# Designing a minibinder against an NAD(P)-binding domain-containing protein

The target is an NAD(P)-binding domain-containing protein from Exiguobacterium, shown here as what may be only one of its domains. The site poses a mixed chemical problem. Greasy and aromatic side chains lie close to histidines, an asparagine, an aspartate and exposed strand backbone, so a binder must bury hydrophobic surface without leaving polar groups unsatisfied. The effects described below were computed from modelled structures and interface scores; none was measured in an experiment.

Target sequence: MQIGLIGLGKMGYNLALNLSDHGHDVVGTDAGNVEATSKFEIVPTLEDVIAQLETPRVVWAMVPAGDITEAVLAELLEKLEPGDIVIDGGNSNYKLSVARAEQFSAKGIAFFDCGTSGG

Starting binder sequence: SSKREFYLNQPNPDTKLKSRATLNDDGSLEVEITATNKDGEERVQEYEIDPKTKEITVTKDPEDDEEFKEIFKGSAGVRKILMRLLFDIMQ

Computed backbone of the complex, before any changes:
Amino acid sequence: MQIGLIGLGKMGYNLALNLSDHGHDVVGTDAGNVEATSKFEIVPTLEDVIAQLETPRVVWAMVPAGDITEAVLAELLEKLEPGDIVIDGGNSNYKLSVARAEQFSAKGIAFFDCGTSGG
Amino acid sequence: SSKREFYLNQPNPDTKLKSRATLNDDGSLEVEITATNKDGEERVQEYEIDPKTKEITVTKDPEDDEEFKEIFKGSAGVRKILMRLLFDIMQ
Repeated sequence: MQIGLIGLGKMGYNLALNLSDHGHDVVGTDAGNVEATSKFEIVPTLEDVIAQLETPRVVWAMVPAGDITEAVLAELLEKLEPGDIVIDGGNSNYKLSVARAEQFSAKGIAFFDCGTSGG
Repeated sequence: SSKREFYLNQPNPDTKLKSRATLNDDGSLEVEITATNKDGEERVQEYEIDPKTKEITVTKDPEDDEEFKEIFKGSAGVRKILMRLLFDIMQ
């Protein structure tokens, strides 16, 4: 399936490779310099990622929690459409995740947070 | 690791959906979805993903409560999409 991936640090880049190796079509972006690859497409901006995705869009944020995550989610909330899906993989604070879910839900956008548990 | 766990939560002020995925030694993925209503009552739905076909099978489904049936229906299509993504990345 087609997946937008925001944040290509070590974890995000490895996620993009893993998804690509399993036959998913990944379009990624990062604010910094990122190593080019033939396995998935890297575009300059979050807006460019959204422009390439067909609806319903699946967008996975893999950026550090805090101000960076807030900026990414605010742009996604502005630019995504009803039926789209957002996954926050940045280990954000629980009370912030509830507030974000309310905002996305009001616009008909599905919001999930994700991570690993210790067992 | 044969026991990697991954979670997807759908935060909601009225109901909470927590998903926990466990990769088995045979490559199958078990997914446990726990719904909690406003009163703190819980119900569990379970799925298994076949390692070859990627087919998603319900292995436990609460049958006796219309409120929880509705809660589990509310994002089932989206959750199936995400279960398949989880299956791939956990291999």

The starting minibinder met the target with its first strand (residues 5 to 10), the loop after it, and its second helix (residues 78 to 89). The strand ran along target residues Asp113 to Ser117, the loop sat near Ser97 to Ala101, and the helix covered Met1, Ile3, Ile85, Ile87 and Phe112, ending near His22.

## The first strand

The first step combined F6R and Y7R. Binder Phe6 had packed against target Trp60, Cys114, Gly115 and Thr116. Its neighbor Tyr7 had touched the last three of these and paired backbone to backbone with Gly115. The double mutation was predicted to impair binding, and the starting design remained the best design so far. Neither arginine kept a lasting contact, and the binder settled in a different pose. Two positive charges were probably a poor replacement for two aromatic rings here, though the step cannot separate their effects.

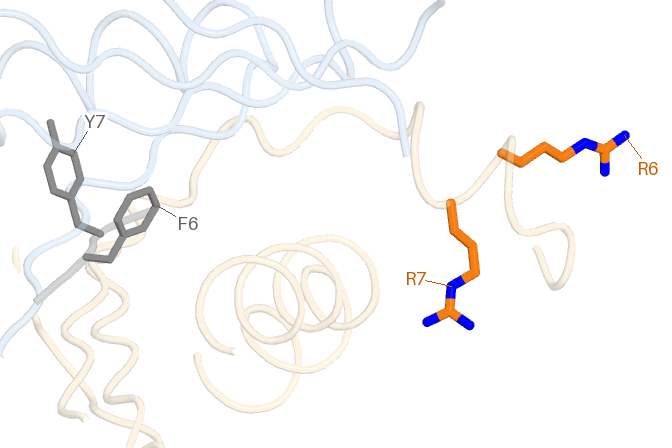
F6R and Y7R on the binder, old side chains gray and new ones orange, with the old binder laid onto the new pose and no target residue close enough to be drawn. Dashes in these pictures mark polar contacts in a single prediction; the description keeps to bonds found in a majority of the models.

## The helix over the hydrophobic patch

V78A changed a helix residue that rested on target Ile85 and Phe112. This single mutation was predicted to improve binding by a large margin, and it was carried forward. Ala78 still touched both residues, while Phe6 lost its contact with Gly115. The contacts do not account for the gain; a smaller side chain may simply have relieved crowding.

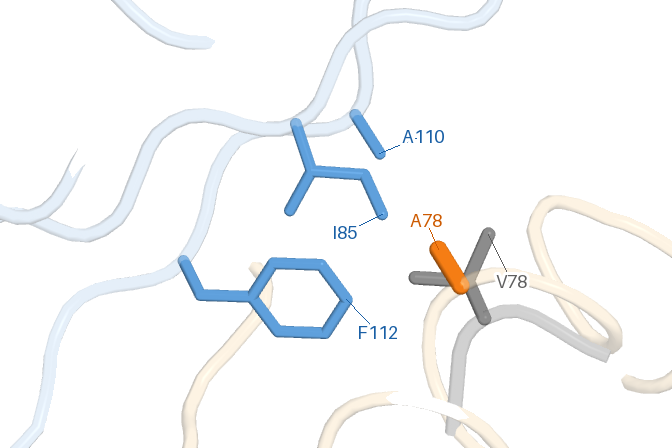
V78A on the binder helix, with target Ile85, Ala110 and Phe112.

The next step, L85W, enlarged a helix residue that had packed on target Met1, Ile3 and His24. It was predicted to impair binding severely, so the best design so far stayed unchanged. Trp85 reached more of the surface, touching Met1, Ile3, Leu19, Val58, Trp60 and Ile87, but it lost His24. Nearby, binder Ile89 lost its packing on target Asn18 and its backbone hydrogen bond there. The likely problem was bulk, which gained contacts at the expense of a neighbor.

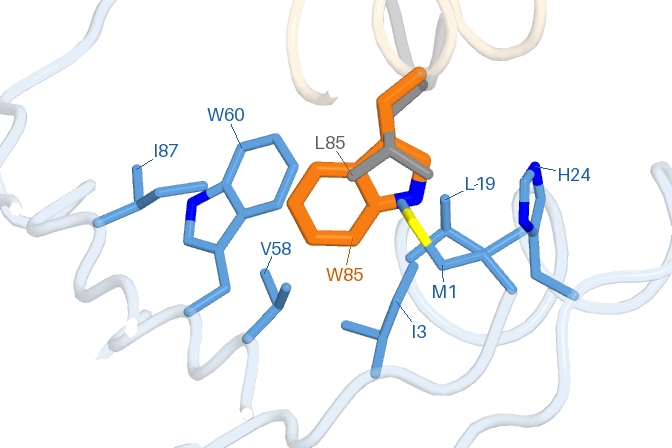
L85W on the binder helix, with target Met1, Ile3, Leu19, His24, Val58, Trp60 and Ile87.

L8S and L85G were then made together. Strand residue Leu8 had packed on target Phe112 and Cys114, and Leu85 on Met1, Ile3 and His24. Binding was predicted to be greatly impaired, and neither mutation was kept. The model gave no reliable placement for the variant, so its contacts cannot be read. Removing two hydrophobic side chains at once is a plausible cause, but not one that can be assigned to either position.

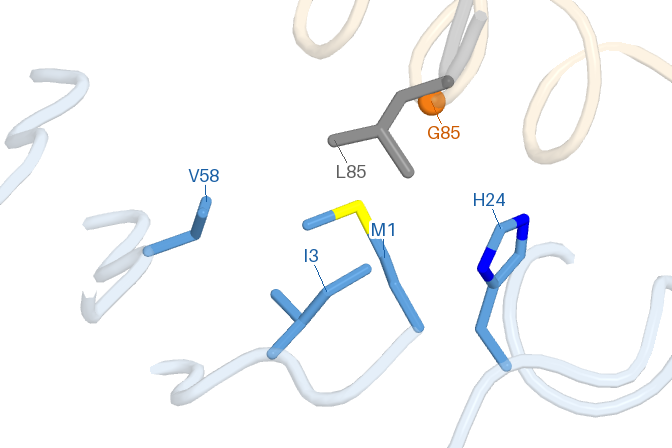
L85G on the binder helix, the variant laid onto the earlier design's pose, with target Met1, Ile3, His24 and Val58.

Position 85 came up again in K3G with L85F. Lys3 had no lasting contact with the target, whereas Leu85 still covered Met1, Ile3 and His24. The pair was predicted to leave binding essentially unchanged, and it was not carried forward. Phe85 kept those three contacts and added Leu19 and Val58. Elsewhere, Arg84 gained Met1 and Ile89 gained Trp60, while Leu8 lost Cys114 and Arg79 lost Phe112. The gains and losses may have offset each other.

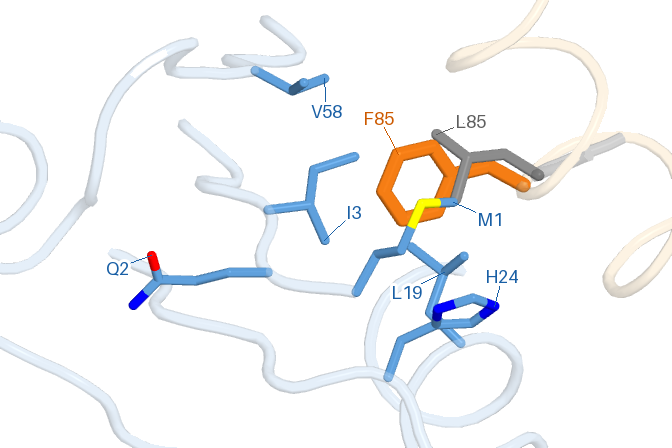
L85F on the binder helix, with target Met1, Gln2, Ile3, Leu19, His24 and Val58.

## The loop and the end of the helix

P11W and D88L altered both ends of the interface. Pro11, in the loop, had packed on target Ala101 and Phe111. Asp88, near the helix end, had packed on His22, bonded to it through its own backbone, and made a side-chain hydrogen bond to His24. Together the mutations were predicted to impair binding severely, and the best design so far was retained. Trp11 found Tyr94, Ser97, Val98 and Ala101 and a hydrogen bond to target Asp113, but Leu88 kept only its packing on His22. Ile89 also lost its backbone bond to Asn18. Leucine's side chain cannot hydrogen bond to His24, which may have contributed to the loss.

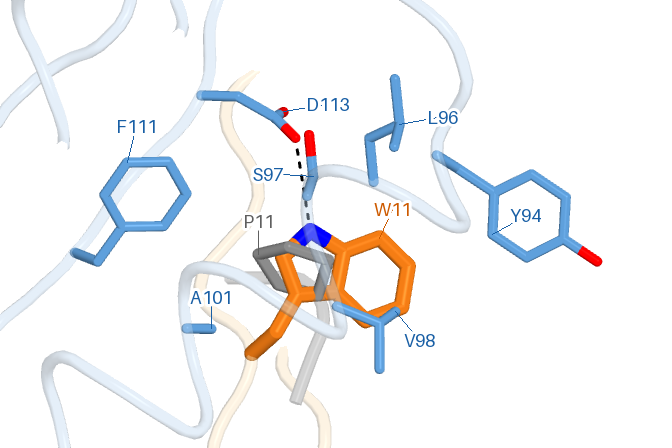
P11W on the binder loop, with target Tyr94, Leu96, Ser97, Val98, Ala101, Phe111 and Asp113.

R79Y and L82R came next, both on the helix. Arg79 had packed on target Phe112, and Leu82 on Ile87 and Phe112. The model predicted much weaker binding, and the pair was dropped. Tyr79 and Arg82 both still touched Phe112, but the contact with Ile87 was gone; Ala78 also lost Ile85, and Phe6 lost Trp60. A charged side chain at position 82 probably suited this hydrophobic patch badly, although R79Y was present too.

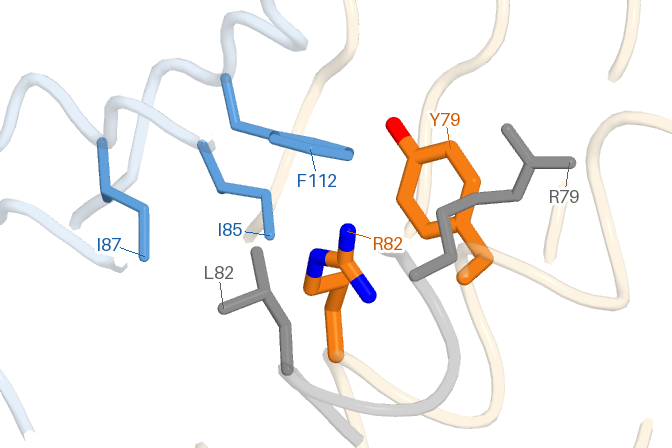
R79Y and L82R on the binder helix, with target Ile85, Ile87 and Phe112.

N12L and L85K paired a loop mutation with another at position 85. Asn12 had packed on target Ala101 and used its side chain to hydrogen bond to that residue's backbone; Leu85 held its usual place on Met1, Ile3 and His24. Binding was again predicted to be greatly impaired, with no change to the best design so far. The variant had no trustworthy pose, so its new contacts are unknown. Leucine cannot replace the asparagine hydrogen bond, and lysine puts a charge among hydrophobic residues; either could have hurt.

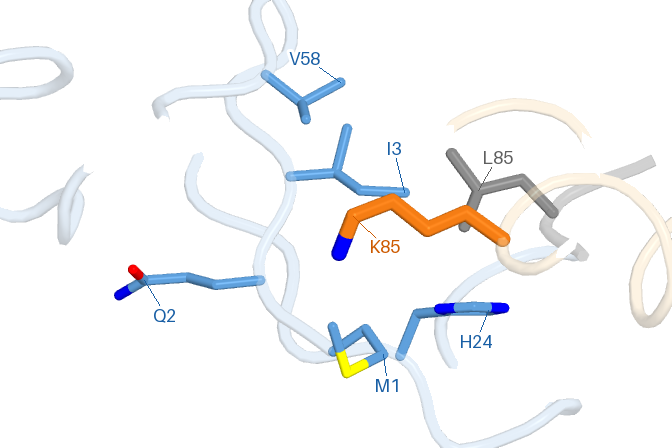
L85K on the binder helix, with target Met1, Gln2, Ile3, His24 and Val58.

D88E and I89A tested the helix end more gently. Asp88 had its contacts with His22 and His24, while Ile89 packed on target Leu15, Asn18 and Leu19 and made a backbone hydrogen bond to Asn18. The combination was predicted to impair binding by a large margin and was set aside. Glu88 kept both hydrogen bonds and also packed on His24. Ala89 kept its backbone bond but lost all its packing, so missing hydrophobic bulk at 89 is the likelier cause, though not a proven one.

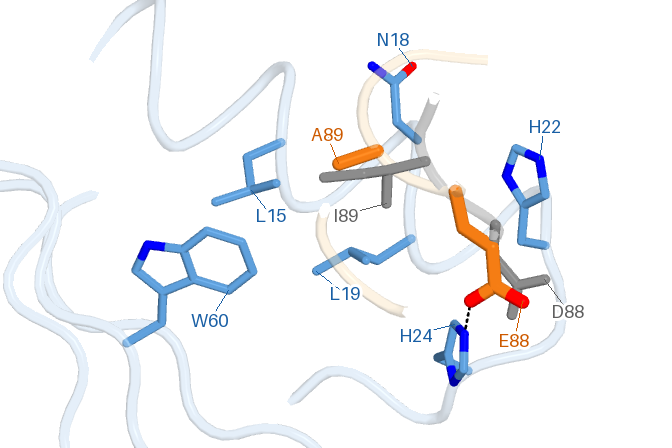
D88E and I89A at the end of the binder helix, with target Leu15, Asn18, Leu19, His22, His24 and Trp60.

## The strand edge and its loop

Y7E was paired with E63K. Tyr7 now paired through its backbone with target Gly115 and packed on Ser117; Glu63 had no lasting contact. The pair was predicted to improve binding, and both mutations were carried forward. Glu7 kept the backbone pairing but not the packing on Ser117. Glu5 gained a backbone pairing with Ser117, Asn9 packed on Asp113, and Phe6 lost Trp60. A polar side chain may suit this strand edge better than tyrosine, but E63K could also have contributed.

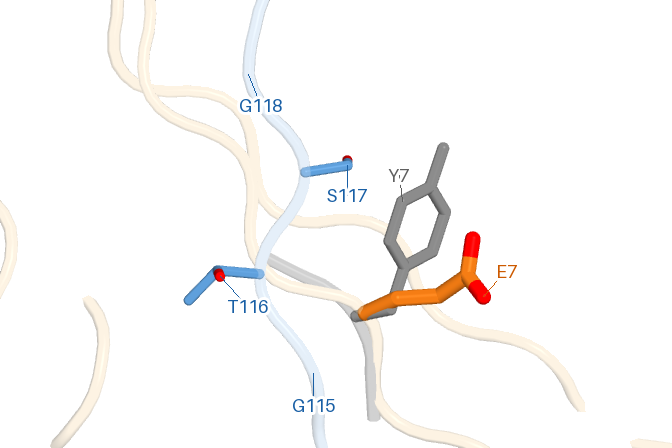
Y7E on the binder strand, with target Gly115, Thr116, Ser117 and Gly118.

P11V was tried alone. Pro11 had packed on target Ser97, Val98, Ala101 and Phe111. The mutation was predicted to impair binding, so proline stayed. Val11 touched only Tyr94 and Val98, and contacts elsewhere slipped: Asn9 no longer packed on Asp113, nor Leu82 on Ile85. Valine lacks proline's rigid ring, which may have helped hold the loop in place.

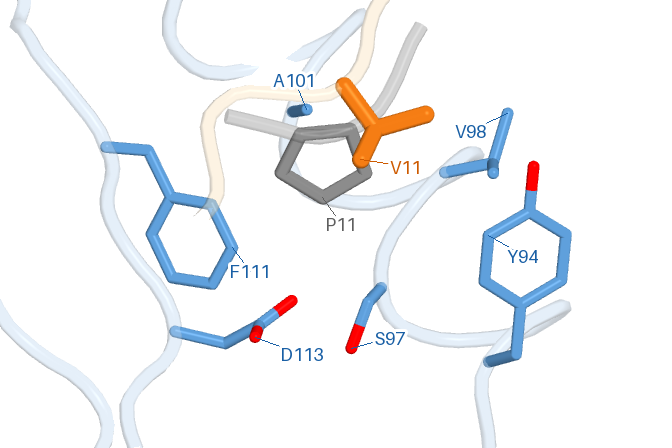
P11V on the binder loop, with target Tyr94, Ser97, Val98, Ala101, Phe111 and Asp113.

## The strand and helix together

L8M and I89F changed one residue on each element. Leu8 had packed on target Phe112 and Cys114; Ile89 had packed on Leu15, Asn18 and Leu19 and bonded to Asn18 through its backbone. A large loss of binding was predicted, and neither mutation was kept. Met8 made only marginal contact with Asp113 and Cys114. Phe89 kept the backbone bond and its packing on Leu15 and Asn18, but not Leu19. The loss of Phe112 by residue 8 may matter most, though the two effects remain entangled.

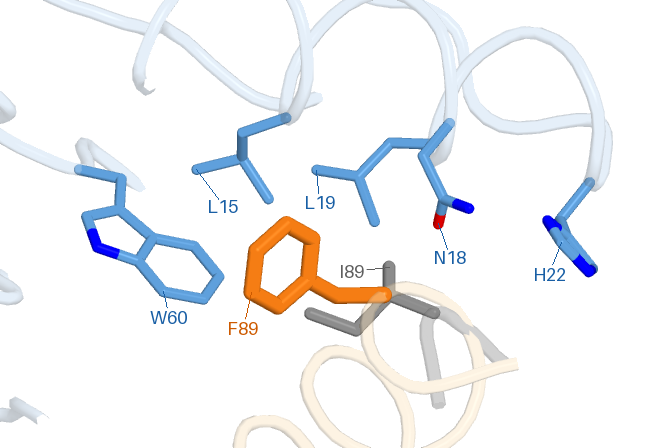
I89F on the binder helix, with target Leu15, Asn18, Leu19, His22 and Trp60.

L8W and L82Q followed. Leu8 still covered Phe112 and Cys114, and Leu82 packed on target Ile85, Ile87 and Phe112. This step, too, was predicted to impair binding severely, leaving the best design so far as it was. Trp8 kept its contacts and added Trp60 and Ile87, whereas Gln82 held only Phe112. Asn9 also lost its side-chain hydrogen bond to Asp113. Polar glutamine was probably a poor match for the isoleucines, but tryptophan's bulk may have played a part.

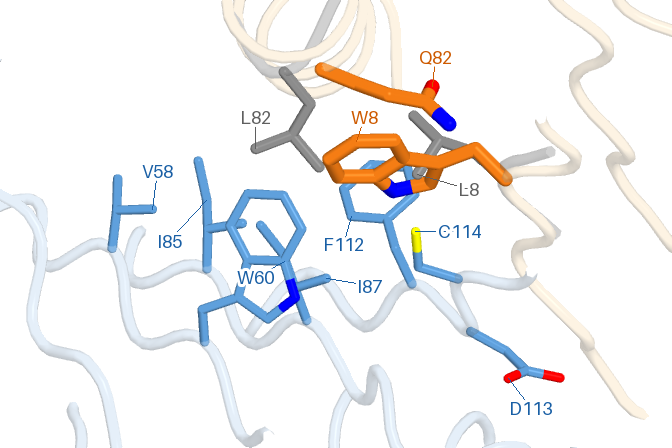
L8W and L82Q on the binder, with target Val58, Trp60, Ile85, Ile87, Phe112, Asp113 and Cys114.

L8F was joined by S75N. Leu8 sat on Phe112 and Cys114 as before, and loop residue Ser75 made only faint contact with target Ala110 and Phe112. The pair was predicted to improve binding, and both mutations were carried forward. Phe8 held the same two residues, and Asn75 packed on Ala110. Glu7 regained Ser117, while Leu82 exchanged Ile85 for Trp60. An aromatic ring at position 8 may suit target Phe112, but S75N shares any credit.

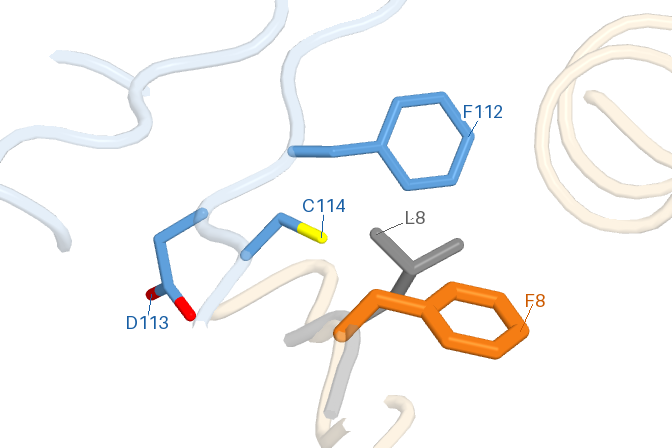
L8F on the binder strand, with target Phe112, Asp113 and Cys114.

E5K and F6M returned to the start of the strand. Glu5 had paired with target Ser117 through its backbone, hydrogen bonded to it and packed on it; Phe6 had packed on Gly115 and Thr116. Binding was predicted to stay about the same, and the mutations were not adopted. Lys5 made only weak contact with Thr116 and Ser117, and Met6 kept Gly115 alone. The contacts do not explain why so much could be lost at so little predicted cost.

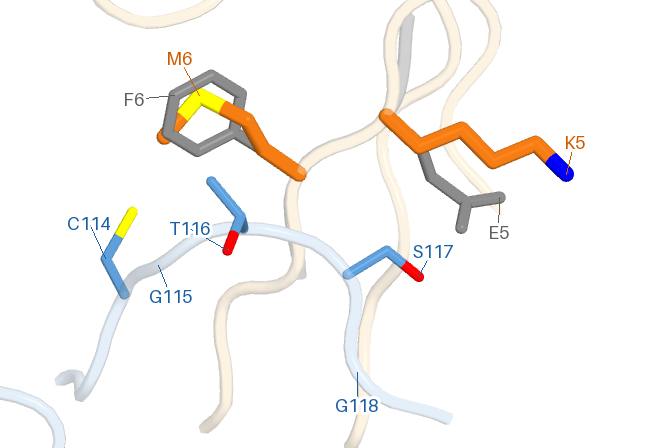
E5K and F6M on the binder strand, with target Cys114, Gly115, Thr116, Ser117 and Gly118.

Q10N and I81L were made together. Gln10 had packed on target Phe112, and helix residue Ile81 on Met1. The result was a predicted impairment, and both original residues stayed. Asn10 kept Phe112 and added a side-chain hydrogen bond to the backbone of Phe111, while Leu81 added Val58. However, Phe8 lost Phe112, Glu5 lost a hydrogen bond to Ser117, and Leu86 lost Cys114. These losses may have outweighed the new contacts.

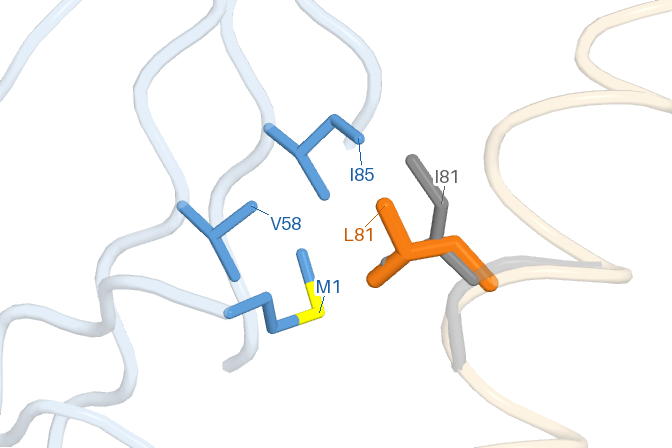
I81L on the binder helix, with target Met1, Val58 and Ile85.

## The best design

The best design overall carried V78A, Y7E, E63K, L8F and S75N, and was predicted to bind far better than the starting design.

Final binder sequence: SSKREFEFNQPNPDTKLKSRATLNDDGSLEVEITATNKDGEERVQEYEIDPKTKEITVTKDPKDDEEFKEIFKGNAGARKILMRLLFDIMQ

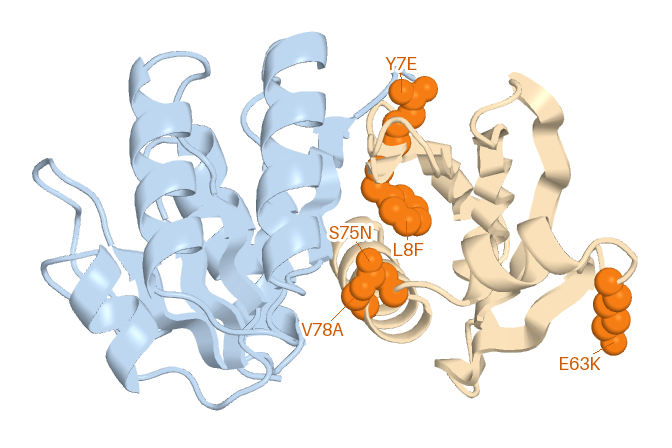
The whole final complex, with the target in pale blue, the binder in pale orange and the side chains that differ from the start as orange spheres.

## What this target wants from a binder

The predictions favor a helix with a hydrophobic face of carefully chosen size. Alanine at 78 has the clearest support, since it was tested alone. Leucine suits 85: tryptophan alone was much worse, phenylalanine was roughly neutral alongside K3G, and glycine and lysine appeared only in failing pairs. Leucine at 82 and isoleucine at 89 also look worth keeping, as every tested replacement came in a pair that lost heavily. Asp88 fits the two histidines, but even glutamate, which kept those bonds, has only been seen beside the damaging I89A pair.

On the strand, the predictions favor phenylalanine at 8, with leucine workable; serine, methionine and tryptophan all appeared in poor combinations. Glutamate at 7 is favored, with the caveat that it arrived with E63K. Positions 5 and 6 tolerated lysine and methionine together, but arginine at 6 and 7 together did not work. In the loop, proline at 11 is well supported, and Asn12 is best left in place for its hydrogen bond. Above all, avoid placing charge or oversized rings against the hydrophobic patch, and do not assume that more contacts mean better predicted binding.